Biochemist: The target is an acyltransferase from an Actinomycetes bacterium: MWKPTTIFNEQYIHIGENTLIGPDISLSAGMVPGQECITNPVVTIGDRCLIGRGSGIVGHFSIEIGDDVWTGHNVYITDQNHGYEDVSLPISKQSQPERAVKIGSGSWLGYGSVVLPGVTIGEHCVIGANSVVTRDVPSYSVAVGVPARVIKRYINGSWVEVD

The starting design is a 64-residue minibinder: SLLERRIRRAEEALGLSPDEESDGPNEEEARALARKVMRMYGVDPNDPEILRRMMRIVKRIFFN

Structure prediction before any mutation:
Amino acid sequence: MWKPTTIFNEQYIHIGENTLIGPDISLSAGMVPGQECITNPVVTIGDRCLIGRGSGIVGHFSIEIGDDVWTGHNVYITDQNHGYEDVSLPISKQSQPERAVKIGSGSWLGYGSVVLPGVTIGEHCVIGANSVVTRDVPSYSVAVGVPARVIKRYINGSWVEVD
Amino acid sequence: SLLERRIRRAEEALGLSPDEESDGPNEEEARALARKVMRMYGVDPNDPEILRRMMRIVKRIFFN
Repeated sequence: MWKPTTIFNEQYIHIGENTLIGPDISLSAGMVPGQECITNPVVTIGDRCLIGRGSGIVGHFSIEIGDDVWTGHNVYITDQNHGYEDVSLPISKQSQPERAVKIGSGSWLGYGSVVLPGVTIGEHCVIGANSVVTRDVPSYSVAVGVPARVIKRYINGSWVEVD
Repeated sequence: SLLERRIRRAEEALGLSPDEESDGPNEEEARALARKVMRMYGVDPNDPEILRRMMRIVKRIFFN
């Protein structure tokens, strides 16, 4: 494993065998160093993953990344966002419930893509560069855009375009 | 092989032509990483064609 730029609460982070984590990444469990998390592990990255330079994997509840997941630079994965509904507080002091994120084995996350709380990306998916994944992506799919939409699926031995 | 399929997918996602060559900074480090990935997937780390393709991919993932 390469040295990340920021890592904390490592006891809640599992990284599988032969996984390569690029430089300048953020890899964290919880909100602050020393926090006792209610889940263990909070972040799981499987075996033989290649996690690109500058990426962030920031877990508060559950981020599960399977085996053989390769990413480009600057991918961001989180299971929590700030809330915004209380106009009497700065957004930085509001939260939404954490929602688990799962990324299936064999998937590719393109440069600059973002995976938001509660998303499950299936096995063997391709997420296009600079895409923002806001909803689940079925296994064996290609999804692109902001918000990401599935544009191809593997059906009966071939990749076919879908609407 | 499994690695060759993954290389092809990564090349497509990155917009890399299989015939394209690229030399530049970090060549020695990229070669070492590419060979490490090849060994992880049970591929001969001295296979020149796979090494060349994997070097381009690891450069795009870990450098620049």

Where do they meet?

Structural biologist: Mostly on target loops. Binder helix 1 lies against the target's W70 and W108, helix 2 against its L20 and L50, and helix 3 runs from W70 to R53 and H73. All structures and binding effects here are computed, not measured.

Biochemist: Each round mutates the incumbent, the best design so far. How does E29→D + F63→N affect binding?

Structural biologist: Predicted binding suffers badly, and no reliable pose emerges. Binder E29, in helix 2, has no steady contact, while F63, in the tail, hydrogen-bonds through its backbone to target H73. Asparagine keeps that backbone, so the contacts leave the failure unexplained.

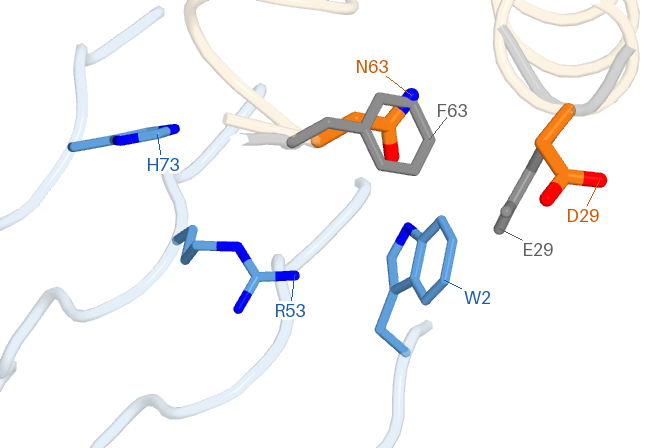
F63→N + E29→D laid onto the earlier pose near target W2, R53 and H73, with old side chains gray, new ones orange and target residues blue. The close-ups each come from a single predicted structure, whose polar contacts are dashed; some don't hold up in repeat predictions, and the text doesn't count them.

Biochemist: Does L33→Y + M40→Q improve affinity?

Structural biologist: No, predicted affinity drops sharply, and the binder cannot be placed with confidence. In helix 2, L33 grazes target L20, and M40 rests against target N18 and L20. A polar glutamine may cover that leucine poorly, or the larger tyrosine may crowd it.

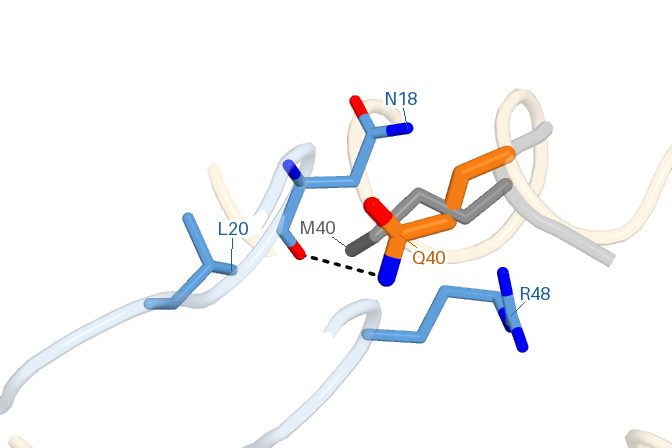
M40→Q beside target N18, L20 and R48.

Biochemist: I need something at least as good as the incumbent. Does L14→F + I61→L qualify?

Structural biologist: No, it is predicted to fall short. In helix 1, F14 keeps target W108 and adds G72 and Y111. In helix 3, L61 keeps target L50 and gains G52 and G72, but loses W108 and a backbone hydrogen bond to H73. Isoleucine's branching may fit better, though either mutation could be responsible.

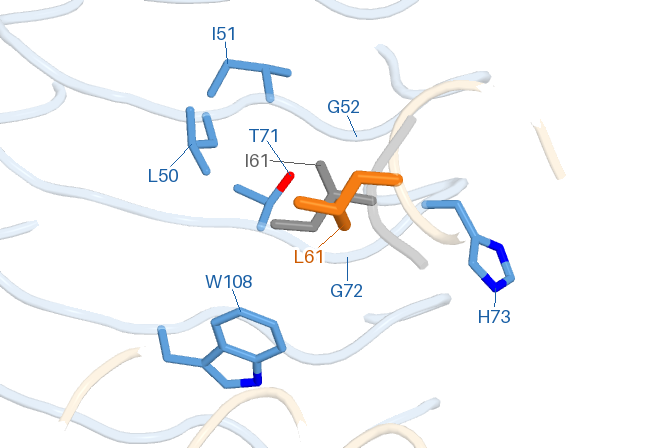
I61→L among target L50, G52, G72, H73 and W108.

Biochemist: What is the effect of E29→I?

Structural biologist: Modelled binding suffers. Neither side chain touches the target steadily, although binder M40 loses target L20. The cause is probably indirect, perhaps a change in how helix 2 sits.

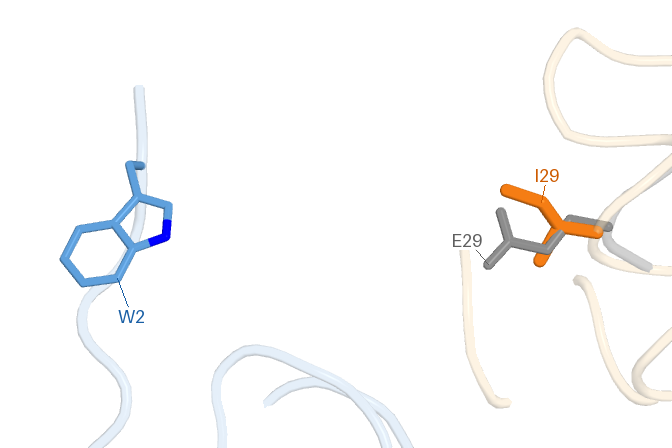
E29→I with target W2.

Biochemist: Does R6→K + K36→R raise affinity?

Structural biologist: Yes, predicted affinity improves, and this becomes the incumbent. In helix 1, K6 retains arginine's hydrogen bond to the target D68 backbone and its contact with W70, but releases G106. Binder R9 also lets go of target H124. In helix 2, R36 lies against target L20 as lysine did. Both swaps preserve charge, and the contacts don't explain the gain.

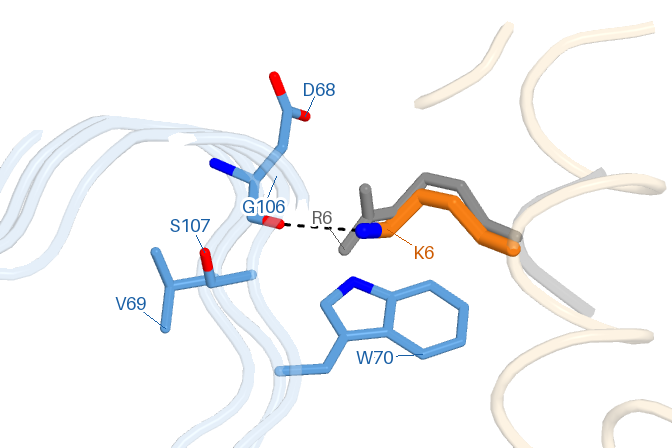
R6→K near target D68, W70, G106 and S107.

Biochemist: Does V37→I + F62→E at least match the incumbent?

Structural biologist: No, it falls far short in the prediction, with no trustworthy pose. Binder V37, in helix 2, touches target L50, and F62, in helix 3, covers target L20, G22 and L50. Burying a carboxylate on that greasy patch is probably costly, although the bulkier isoleucine may contribute.

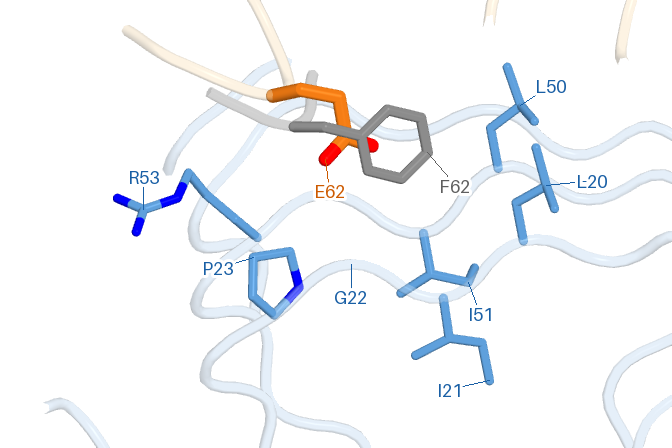
F62→E laid onto the earlier pose near target L20, G22, L50 and R53.

Biochemist: Characterise the effect of L14→M + A32→P.

Structural biologist: Computed binding improves, so both are carried forward. M14 leans on target W108 as leucine did, and position 32, in helix 2, stays clear of the target. Flexible methionine may adapt to the indole, or proline may shape the binder's fold, but the contacts don't settle it.

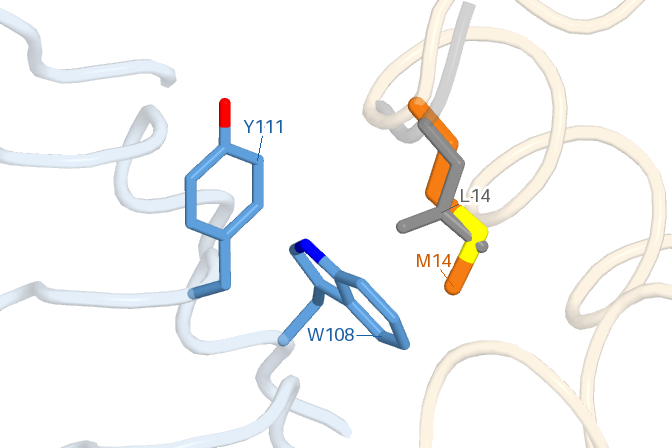
L14→M beside target W108 and Y111.

Biochemist: Is affinity higher with R9→Q?

Structural biologist: Yes, predicted affinity rises, giving a new incumbent. In helix 1, R9 touches target V126. Glutamine keeps that contact, meets W108 and hydrogen-bonds to the G106 backbone. Binder K6 now bonds to the target G106 and S107 backbones too, while its side-on contact with D68 fades. The shorter, neutral amide plausibly lets the lysine settle into this loop.

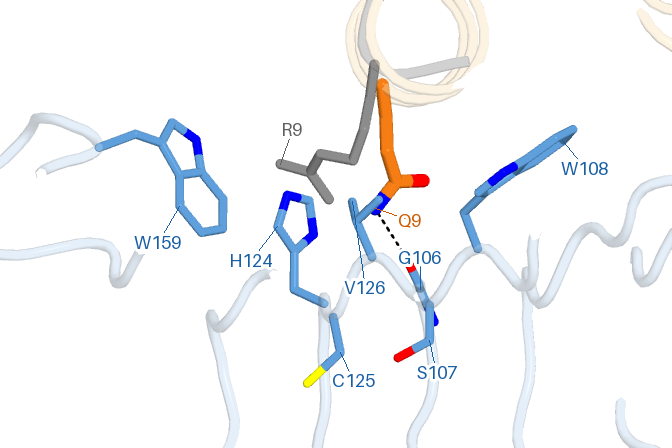
R9→Q near target G106, S107, W108 and V126.

Biochemist: Does I61→V + F62→L hold the incumbent's level?

Structural biologist: No, it is expected to bind less well. V61 keeps its backbone bond to target R53 but no longer reaches L50 or W108. L62 only brushes the surface around target G22, and binder V37 loses L50 too. Both replacements are hydrophobic but smaller, which suggests that this patch needs filling.

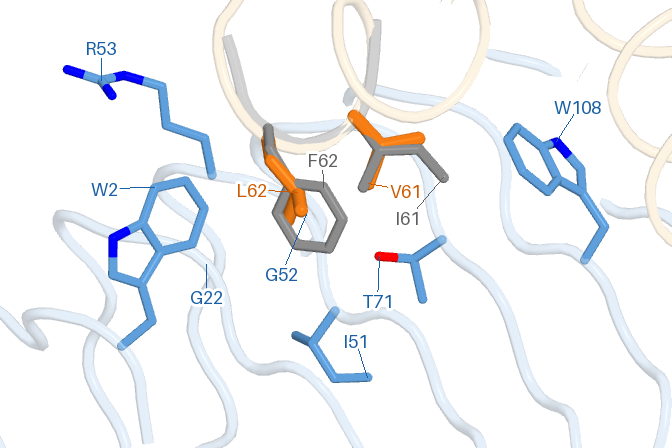
I61→V + F62→L near target G22, R53 and W108.

Biochemist: How does binding respond to I7→V + F62→R?

Structural biologist: It suffers greatly in the model. Position 7, in helix 1, skims target W70 either way. R62 keeps the backbone bond to target R53 but abandons L20, G22 and L50, and binder F63 loses target W2. Replacing the ring with a charge looks the likelier cause, though it isn't isolated.

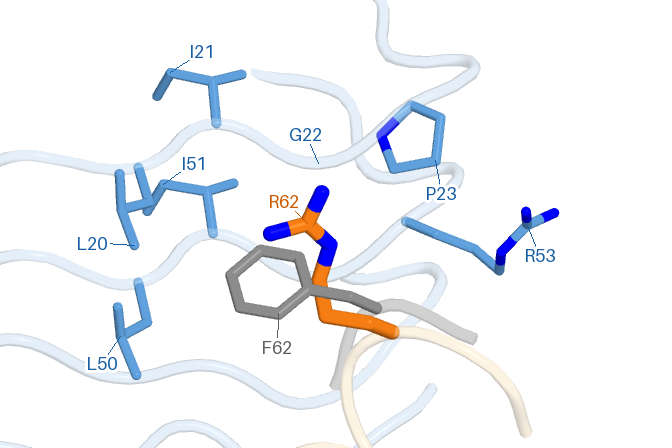
F62→R near target L20, G22, L50 and R53.

Biochemist: Does M14→L + R36→Q improve affinity?

Structural biologist: No, predicted affinity is about steady, and the incumbent stays. Leucine still contacts target W108, while Q36 only grazes target L20. Unless the effects cancel, neither methionine nor arginine is essential there.

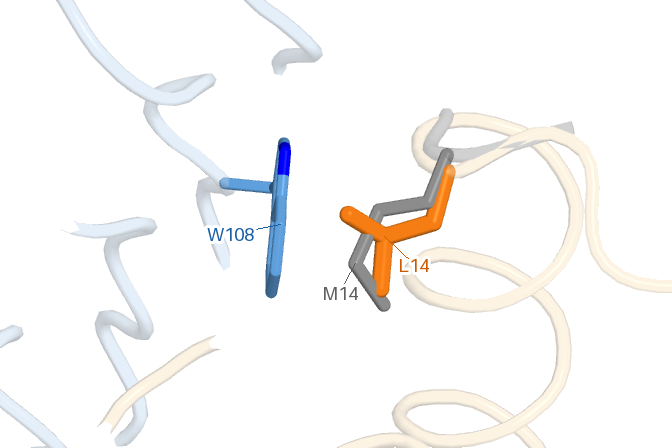
M14→L beside target W108.

Biochemist: Does Q9→R + A13→Q clear the incumbent's bar?

Structural biologist: No, it is predicted to fall short. R9 keeps glutamine's contacts, and Q13, a turn along helix 1, adds target V126 to alanine's contact with W108. But binder K6 loses its bonds to target G106 and S107, and I57 loses target W70. That fits the idea that arginine at 9 hinders the lysine, though added bulk at 13 may matter too.

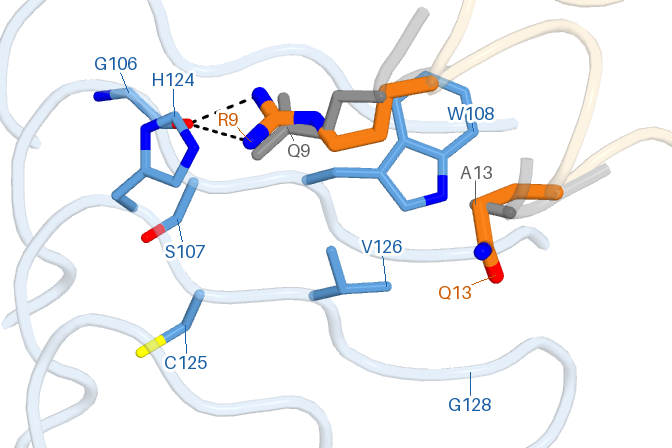
Q9→R + A13→Q near target G106, S107, W108 and V126.

Biochemist: What does R5→A + I57→K do to binding?

Structural biologist: Modelled binding weakens greatly. Position 5, in helix 1, has no steady contact either way. I57, in helix 3, sits against target W70, whereas lysine doesn't, and binder A10 loses that tryptophan as well. Losing nonpolar cover over the indole is the more direct explanation, but R5 could have a role within the binder.

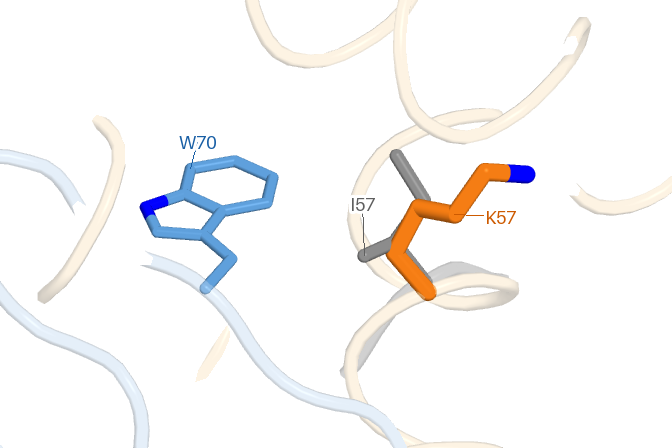
I57→K beside target W70.

Biochemist: Does K6→N + F62→M strengthen affinity?

Structural biologist: No, predicted affinity falls steeply. N6 still touches target W70 but seems too short for the backbone bonds to D68, G106 and S107. M62 keeps target L20 and G22 but loses L50 and the R53 bond, while binder I61 trades target W108 for G72. Either region could account for it.

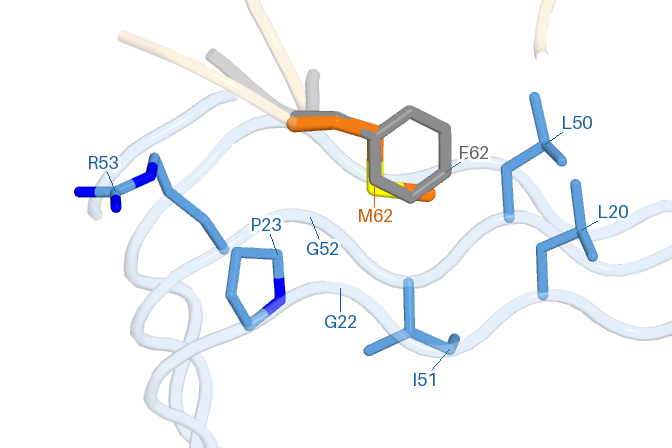
F62→M near target L20, G22, L50 and R53.

Biochemist: Is M14→H + R60→E at least the incumbent's equal?

Structural biologist: No, its computed binding is weaker. H14 keeps target W108 and adds Y111, and position 60, in helix 3, remains at the fringe of target H73. Binder V37 gains target W70, but A10 loses it and M40 loses target R48. As with phenylalanine, a ring at 14 reaches further without evident benefit, though the charge reversal clouds the reading.

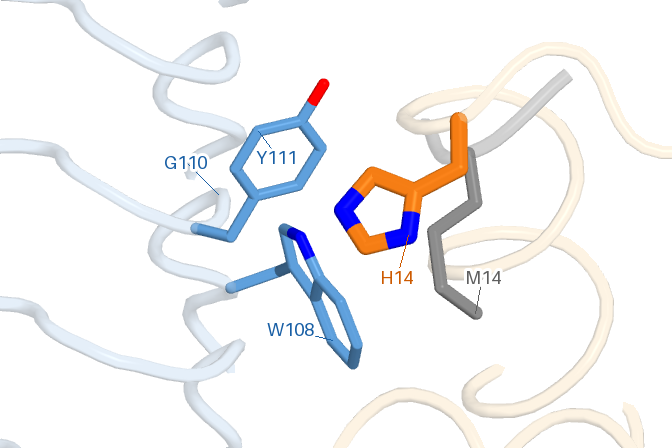
M14→H beside target W108 and Y111.

Biochemist: Describe the effect of L3→R + K6→M.

Structural biologist: Predicted binding suffers heavily. In helix 1, R3 gives up leucine's contact with target W70. M6 still touches W70 but has no amine to donate to the loop's carbonyls, and those bonds vanish. Binder Q9 also loses target G106 and W108, so this end of the helix appears to loosen.

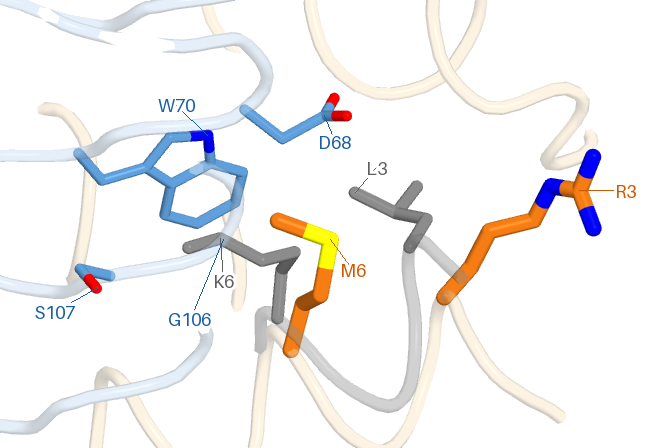
K6→M + L3→R near target D68, W70, G106 and S107.

Biochemist: Which design comes out best overall?

Structural biologist: The one carrying R6→K + R9→Q + L14→M + A32→P + K36→R. It is predicted to bind far better than the start, with a confidently modelled interface: SLLERKIRQAEEAMGLSPDEESDGPNEEEARPLARRVMRMYGVDPNDPEILRRMMRIVKRIFFN

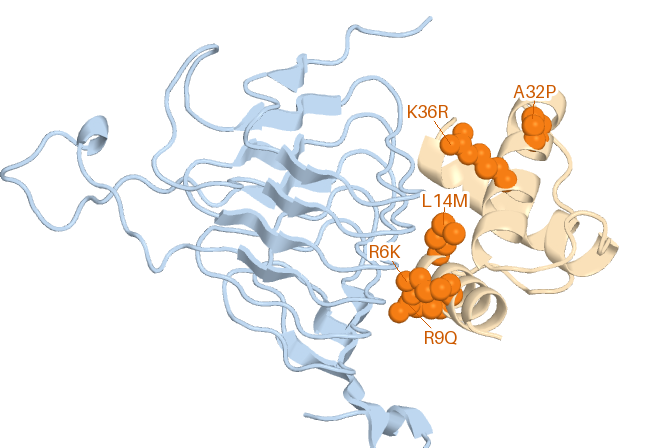
The final complex, with the target pale blue, the binder pale orange and side chains differing from the start as orange spheres.

Biochemist: So what does this target want from a binder?

Structural biologist: The predictions favor nonpolar cover over its two tryptophans. Binder L3, A10, M54 and I57 surround target W70, while A10, A13, I61 and methionine or leucine at 14 meet W108. The patch at target L20, G22 and L50 favors a full-sized aromatic at binder 62 and isoleucine at 61, supported by V37 and M40.

For polar contacts, they favor binder K6 bonding to the target D68, G106 and S107 backbones, with neutral Q9 alongside. Binder Y41 hydrogen-bonds to target R48, D68 and W70, but is never varied.

They argue against charges at binder 3, 57 or 62, smaller side chains at 61 and 62, a residue at 6 that cannot bond to the loop, and isoleucine at 29. Most of those warnings rest on paired mutations, so the blame at any one position remains an inference.